# Reading the interface of a ClpS minibinder

A phenylalanine on a helix marks this site on ClpS, the ATP-dependent Clp protease adapter protein from the Rhizobium/Agrobacterium group. Around it lie other nonpolar side chains, several acids, a lysine and an arginine. An 82-residue minibinder meets this surface with its helices 1 and 3.

Target sequence: MPRKDIALKPKQQTKLQLQKPKLYKVILNNDDYTPREFVTIVLKAVFRMSADTSHRVMMTAHKFGKAVVVVCTKDIAETKSTEANDLAKEADFPLLFTTEPEE

Starting binder: SSEEIQRLLDEQLQDLHELLDKIREGKLSREEAEKNLEKHKKQYEKLKKMVKKHGGSKEFREALTIIRALFKIFERILKRRQ

The two are predicted to dock like this:
Amino acid sequence: MPRKDIALKPKQQTKLQLQKPKLYKVILNNDDYTPREFVTIVLKAVFRMSADTSHRVMMTAHKFGKAVVVVCTKDIAETKSTEANDLAKEADFPLLFTTEPEE
Amino acid sequence: SSEEIQRLLDEQLQDLHELLDKIREGKLSREEAEKNLEKHKKQYEKLKKMVKKHGGSKEFREALTIIRALFKIFERILKRRQ
């Protein structure tokens, strides 16, 4: 297939893309004490994950030590992490969600 | 028996997970969710007594802790929808 391999990104659009809001990752950190079922409950309740997605994210953290839960604006990332961490504290589990810049 | 307690704990946990899914999906009114939650709180008290009489394993007490945490989660969700 011949391409129309023309770069369709005008310089103006490239400059606008450089002004995008800074994004933050919410990170689920693995620990040896929080029951896996509680982790999936928090992912479903706070991050609105399906049962399948919550299980996959929980297993990613188990296998690799951490998992990215969501990428969003700083304010949302901090609000959701605080909400999740408060639930863990109330249940007396050491489960910890942290935030960090995407870059 | 230990097996009966385990089965009842698993059943209540499964039902609470399904309730959470319905609430997240917007499939229940606040009134329906509150009625379901109250029914589960009564069942929890029955199971708590059964676990105490059995002598209570760590696994049974952990399951009760998770159920109690789910009640707190449901209360937070329902409060925000006032």
């Amino acid at each position: 297939m011949p391409r129309k391999d023309i770069a369709l990104k005008p310089k103006q659009q490239t400059k606008l893309q450089l002004q995008k809001p800074k994004l933050y990752k919410v990170i689920l950190n693995n620990d040896d004490y929080t029951p896996r079922e509680f982790v999936t409950i928090v992912l479903k309740a706070v991050f609105r994950m399906s049962a399948d997605t919550s299980h996959r994210v929980m297993m990613t953290a188990h296998k690799f030590g951490k998992a990215v839960v969501v990428v969003c604006t700083k304010d949302i990332a901090e609000t959701k992490s605080t909400e999740a961490n408060d639930l863990a504290k109330e249940a007396d589990f050491p489960l910890l969600f942290t935030t960090e810049p995407e870059e | 028996s230990s097996e009966e307690i385990q089965r009842l704990l698993d059943e209540q946990l499964q039902d609470l997970h399904e309730l959470l899914d319905k609430i997240r999906e917007g499939k229940l009114s606040r009134e329906e969710a509150e009625k379901n939650l109250e029914k589960h709180k009564k069942q929890y008290e029955k199971l708590k007594k059964m676990v105490k009489k059995h002598g209570g394993s760590k696994e049974f007490r952990e399951a009760l802790t998770i159920i109690r945490a789910l009640f707190k989660i449901f209360e937070r969700i329902l409060k925000r929808r006032q």

All structures and binding outcomes here are computer predictions, not measurements. Each round mutates the binder and compares the variant with the current lead, which is initially the starting design.

## Near the target's Arg48

Q: Round 1 is R24E/L70I/I77M. The binder's Arg24 hydrogen-bonds to the backbone of the target's Arg48 and rests against Arg48 and Met49. Binder Leu70 touches target Ile41, and binder Ile77 grazes target Ala45. Would this variant be worth ordering over the current lead?

A: No, predicted binding drops, and the lead stays. Glu24 forms a salt bridge with Arg48, Ile70 still touches Ile41, and Met77 finds no lasting partner. The new charge pair may not repay the lost backbone bond and packing, but any of the three mutations could be responsible.

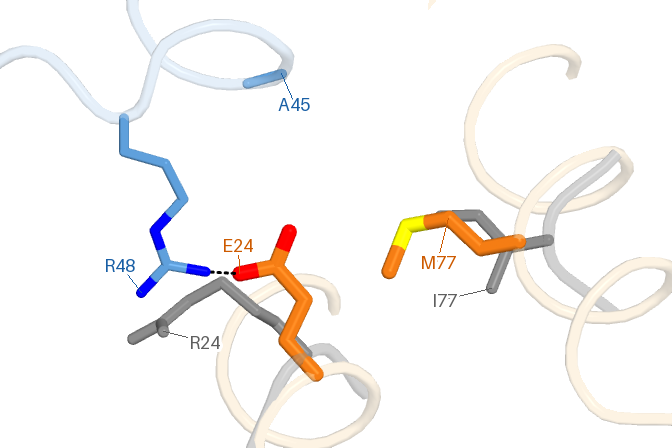
R24E and I77M near target Ala45 and Arg48, with the old binder overlaid on the new pose, old side chains gray, new ones orange and target residues blue. In every panel, a dashed line is a polar contact in that particular model; the text follows the consensus of the predictions, so the two can differ.

Q: Round 2 is R24W/K72L/R80Y. Besides Arg24, it replaces the binder's Lys72, which brushes target Glu90, and Arg80, which pairs with target Glu83. Is this a gain, a loss or neutral?

A: A large predicted loss. Trp24 lies against the target's Ala45 and Arg48 without the backbone bond, Leu72 meets Glu90, and Tyr80 makes no stable contact. Binder Arg76 switches its salt bridge from Glu90 to Glu83. Added bulk and lost positive charge are both plausible causes.

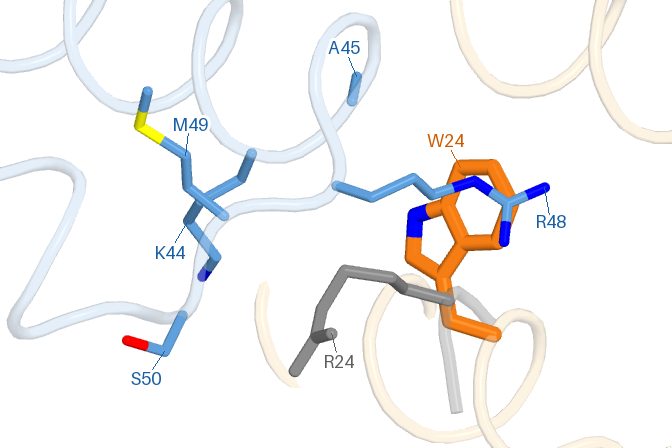
R24W beside target Lys44, Ala45, Arg48, Met49 and Ser50.

## Around the target's Pro35 and Glu37

Q: Round 3 is I66M, on helix 3, where the binder's Ile66 sits against target Pro35. Would binding get stronger?

A: No, it is expected to weaken. Met66 trades Pro35 for the target's Glu37 and Phe38, and binder Arg76 loses its salt bridge to target Glu90. A compact, branched side chain may seat this helix better than a long, flexible one.

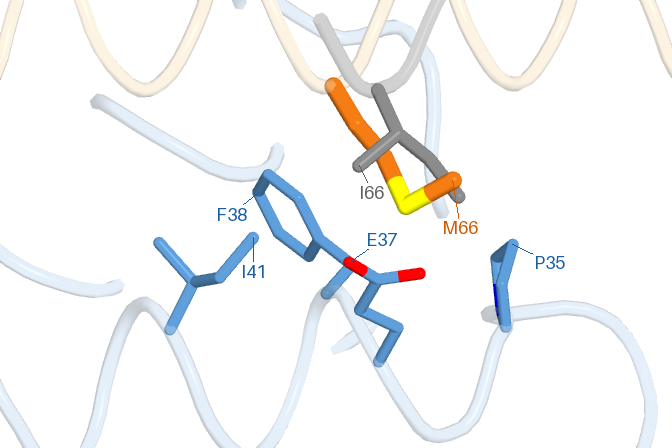
I66M with target Pro35, Glu37, Phe38 and Ile41.

Q: Round 4 is L13H, on helix 1, where the binder's Leu13 leans on target Glu37. How does the variant compare with the current lead?

A: It binds far worse in the model. His13 keeps touching Glu37 and adds a hydrogen bond, while binder Leu20 loses contact with target Lys44. A polar ring may fit less well than leucine here, though the contacts hardly explain so large a drop.

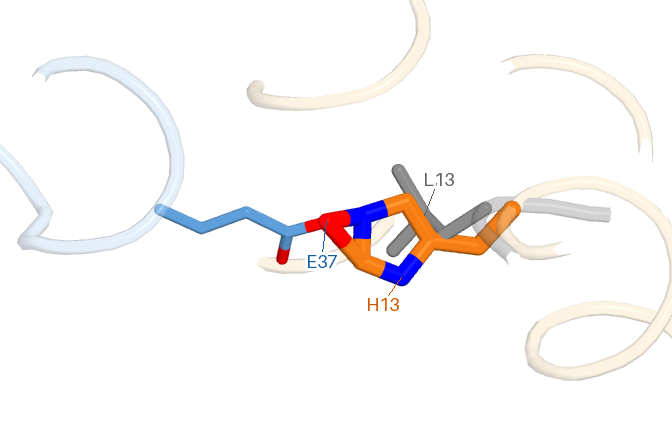
L13H next to target Glu37.

Q: Round 5, L13S, puts a small polar residue in place of that same leucine beside target Glu37. Is it a better or worse candidate to order?

A: Worse, as computed binding falls. Ser13 hydrogen-bonds to Glu37 but gives up the packing. Both replacements gain a hydrogen bond and still lose, which suggests that leucine's nonpolar shape is worth more. A bond to an exposed acid often just replaces one with water.

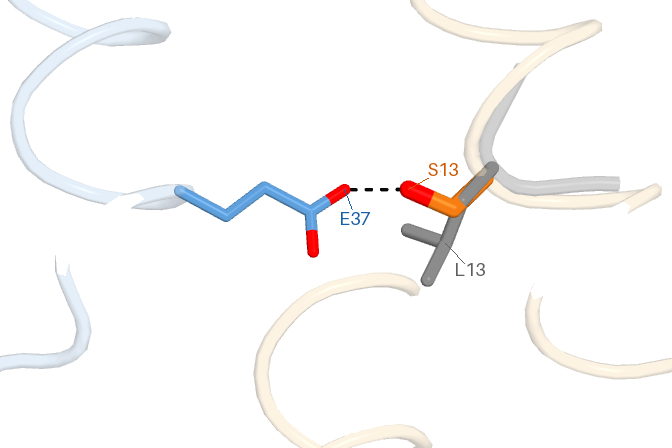
L13S next to target Glu37.

Q: Round 6 is E62V. The binder's Glu62, on helix 3, rests on Pro35 in a target loop. Gain, loss or neutral?

A: A predicted loss, so the starting design remains the lead. Val62 only skims Pro35. Shorter reach or the missing charge could matter, and valine is also less comfortable in a helix.

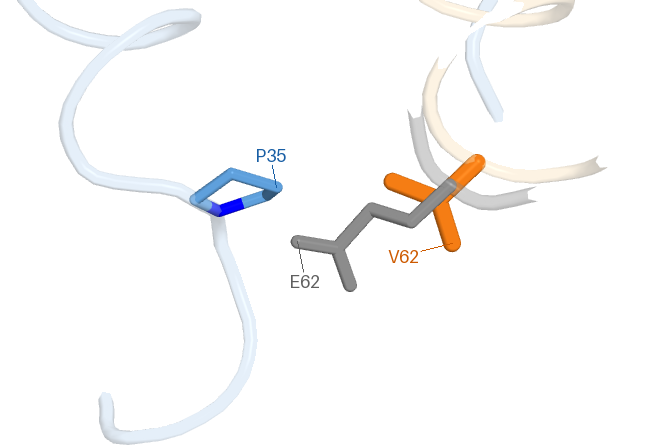
E62V near target Pro35.

## Across the target's helices and loops

Q: Round 7 is R24L/E62D/T65A. In the binder, Arg24 touches target Arg48 and Met49, Glu62 touches target Pro35, and Thr65 touches target Phe93. Would these mutations strengthen binding?

A: Yes, the prediction is much stronger, and this variant becomes the current lead. Leu24 nestles against the target's Lys44, Ala45 and Arg48, with a backbone hydrogen bond to Arg48. Asp62 keeps Pro35 and Ala65 keeps Phe93. Binder Ile66 now also reaches target Glu37 and Phe93, and binder Ile73 reaches target Ala45.

Leucine plausibly suits the hydrocarbon stems of Lys44 and Arg48 while removing a positive charge near them. The smaller residues at 62 and 65 may let helix 3 settle closer. No single mutation can be given the credit.

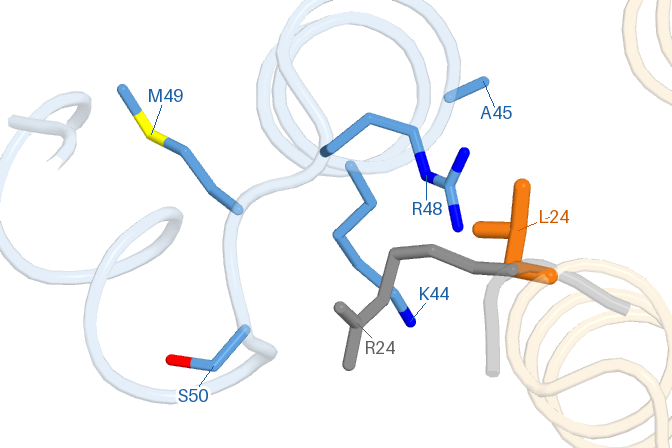
R24L among target Lys44, Ala45, Arg48, Met49 and Ser50.

Q: Round 8 is L24F/A69M/R76N. The binder's Leu24 has the contacts just described, its Ala69 faces target Phe38, and its Arg76 lies on target Leu87. How does this compare with the current lead?

A: Modelled binding is far worse. Phe24 keeps Lys44 and Ala45 but loses Arg48, and Asn76 has no consistent partner. Met69 spreads over the target's Phe38, Ile41 and Leu87. Touching more residues need not mean fitting better, and methionine may crowd the interface, though its effect is not isolated.

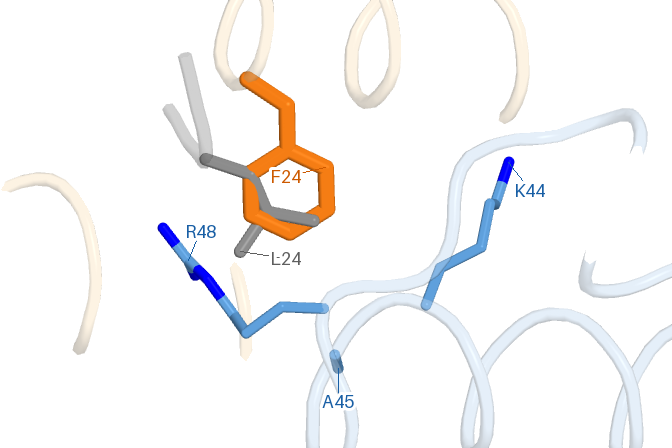
L24F beside target Lys44, Ala45 and Arg48.

Q: Round 9 is A69T alone, replacing the binder alanine that faces target Phe38. Should this variant be ordered ahead of the current lead?

A: On the prediction, yes: binding improves, and A69T is carried forward. Thr69 touches both Phe38 and target Leu87, and binder Asp62 picks up target Phe93. Threonine seems just large enough to span two nonpolar residues without pushing the proteins apart.

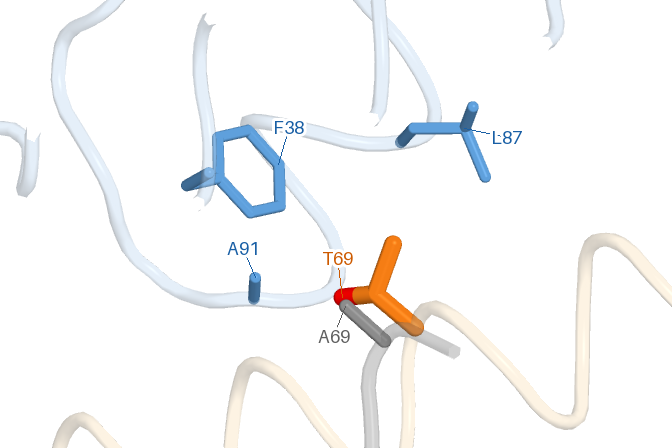
A69T with target Phe38, Leu87 and Ala91.

Q: Round 10 is E11A. The binder's Glu11, on helix 1, has no persistent contact with the target. Is the label gain, loss or neutral?

A: Neutral in the model, and the mutation is not kept. Ala11 makes no lasting contact either, so the interface probably has little use for this side chain.

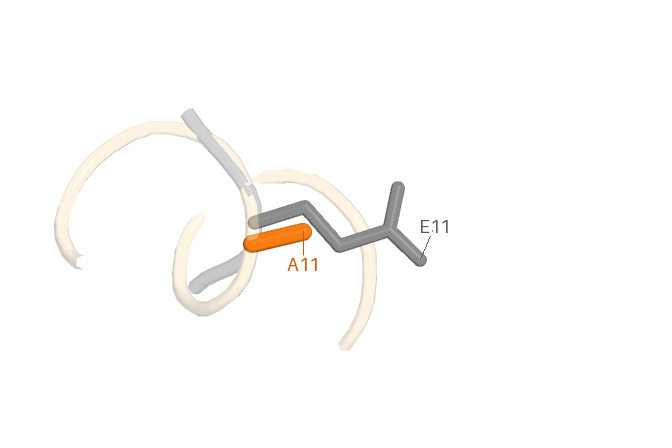
E11A, with no target residue close enough to be drawn.

Q: Round 11 is D62H. The binder's Asp62 touches the target's loop residues Pro35 and Phe93. Would histidine make binding stronger?

A: No, predicted binding weakens. His62 keeps both contacts, but binder Thr69 loses target Leu87, perhaps because helix 3 shifts. Valine and histidine each do worse than the acid they replace, hinting that an acid suits position 62, although no salt bridge explains why.

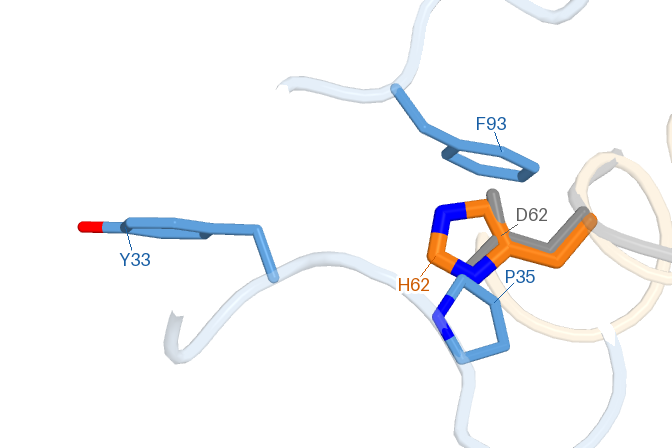
D62H with target Tyr33, Pro35 and Phe93.

Q: Round 12 is L24F by itself. In the current lead, Leu24 rests on the target's Lys44 and Ala45. How does the variant compare?

A: It is computed to bind worse. Phe24 touches Ala45 and Arg48 but leaves Lys44. A rigid, flat ring apparently fits less well than leucine, so this mutation may also account for part of the drop in round 8.

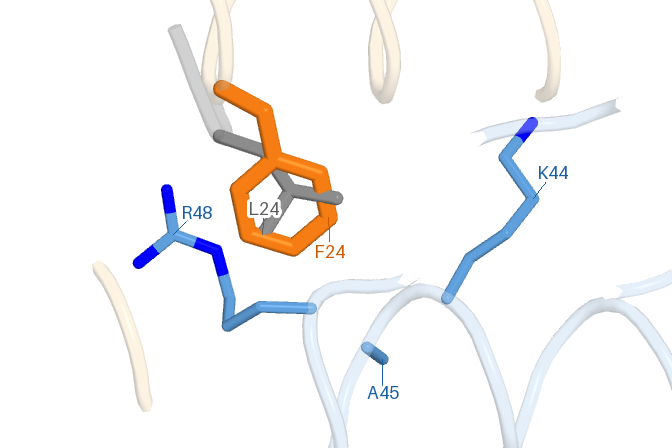
L24F alone, near target Lys44, Ala45 and Arg48.

## Facing the target's Glu83 and Glu37

Q: Round 13 is R76K, replacing the binder arginine that lies across target Leu87. Is this a better or worse variant to order?

A: Neither, since expected binding is about the same, and the lead is unchanged. Lys76 only brushes target Glu83, and binder Arg80 loses its salt bridge to that acid. Those lost contacts seem to contribute little.

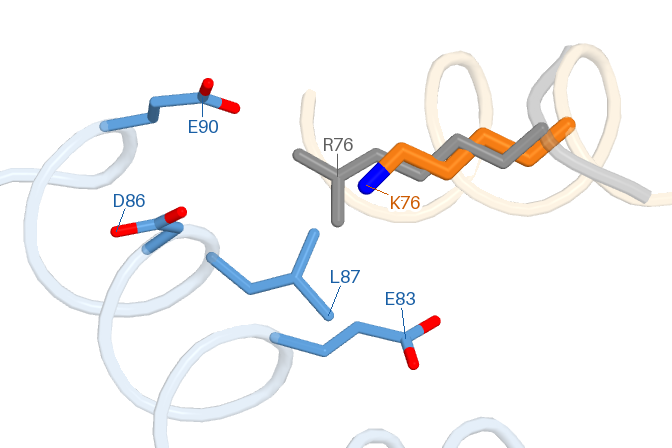
R76K near target Glu83, Asp86, Leu87 and Glu90.

Q: Round 14 is R80M. The binder's Arg80, at the end of helix 3, forms the salt bridge with target Glu83. Gain, loss or neutral?

A: Predicted neutral, so Arg80 stays. Met80 does not engage the target steadily. As in round 13, the bridge appears dispensable, perhaps because water competes well for charges at an interface's edge.

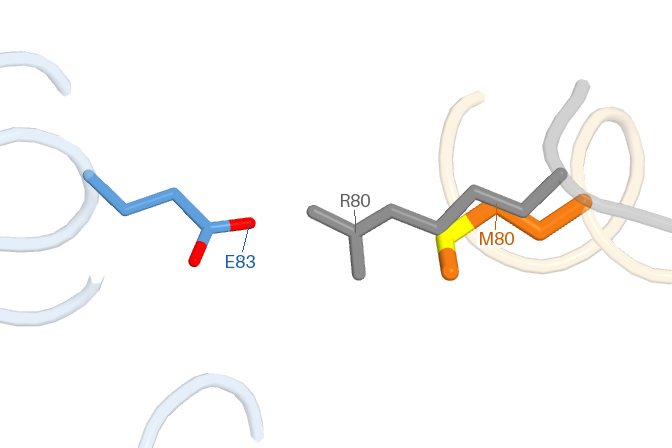
R80M near target Glu83.

Q: Round 15 is H17I. The binder's His17, on helix 1, hydrogen-bonds to target Glu37 and touches both Glu37 and Ile41. Would binding get stronger?

A: No, it stays about the same in the model. Ile17 keeps only Ile41, and binder Ile66 also loses Glu37. The hydrogen bond seems to be optional.

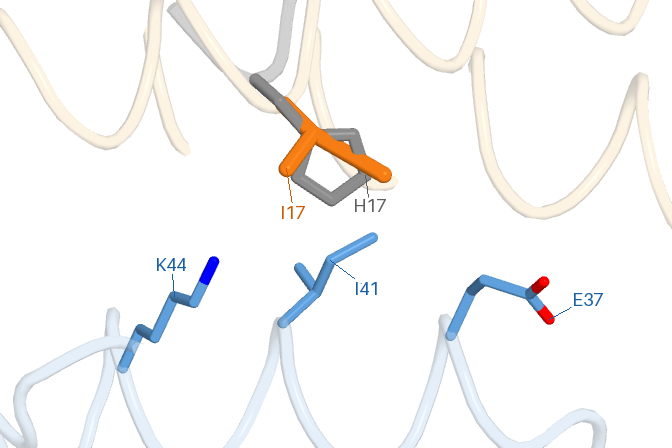
H17I with target Glu37, Ile41 and Lys44.

Q: Round 16, H17N, replaces the same histidine, which spans target Glu37 and Ile41. How does it compare with the current lead?

A: It is predicted to bind comparably, and His17 is retained. Asn17 hydrogen-bonds to the target's Glu37 and Lys44 and still touches Ile41. All three residues tested here reach Ile41, which may matter more than their polarity.

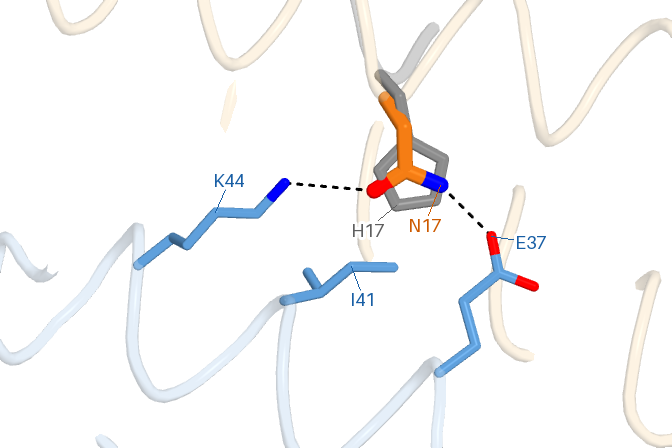
H17N with target Glu37, Ile41 and Lys44.

## Along the binder's helix 3

Q: Round 17 is I66V/L70I/I73V. The binder's Ile66 covers target Pro35, Glu37 and Phe38, its Leu70 meets target Ile41, and its Ile73 spans target Ala45 and Leu87. Is this variant a better order than the current lead?

A: No, computed binding drops. Val66 keeps only Glu37, Val73 keeps only Ala45, and Ile70 stays on Ile41. Binder Thr69 also loses Leu87. The shorter valines probably leave gaps, but L70I, also present in round 1, could share the blame.

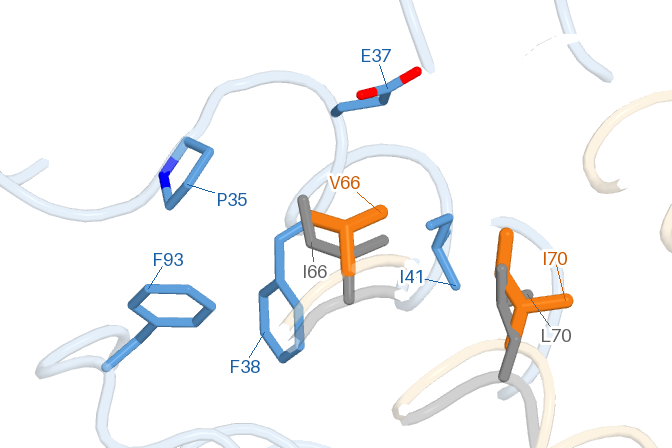
I66V and L70I with target Pro35, Glu37, Phe38, Ile41 and Phe93.

## What ClpS wants from a binder

The best design comes from round 9 and carries R24L/E62D/T65A/A69T. It is predicted to bind far better than the start, with a confidently modelled interface.

Final binder: SSEEIQRLLDEQLQDLHELLDKILEGKLSREEAEKNLEKHKKQYEKLKKMVKKHGGSKEFRDALAIIRTLFKIFERILKRRQ

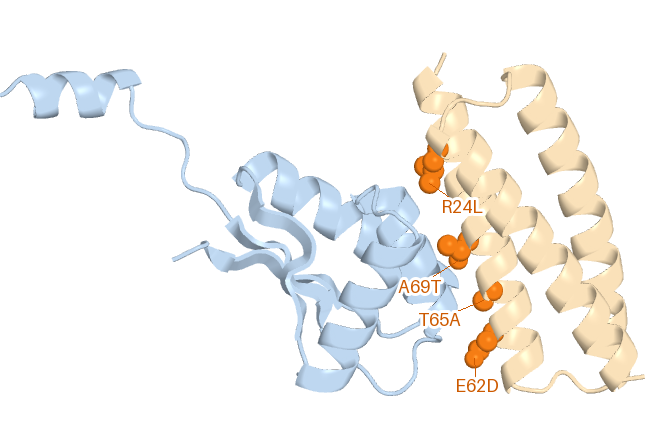
The final complex, with the target pale blue, the binder pale orange and side chains that differ from the start as orange spheres.

The predictions favor closely fitted, mostly nonpolar packing. On helix 3, that means threonine at 69 between the target's Phe38 and Leu87, isoleucines at 66 and 73, and leucine at 70 against target Ile41. Aspartate at 62 and alanine at 65 face the target's Pro35 and Phe93 loops. On helix 1, leucine at 24 suits target Lys44 and Ala45, although its benefit is seen only together with the mutations at 62 and 65.

Binder positions 11, 17, 76 and 80 tolerate the single mutations tried, and extra hydrogen bonds or salt bridges bring no evident reward. The predictions argue against polar replacements for the binder's Leu13, aromatic rings at 24, valine or histidine at 62, methionine at 66, and making I66V, L70I and I73V together.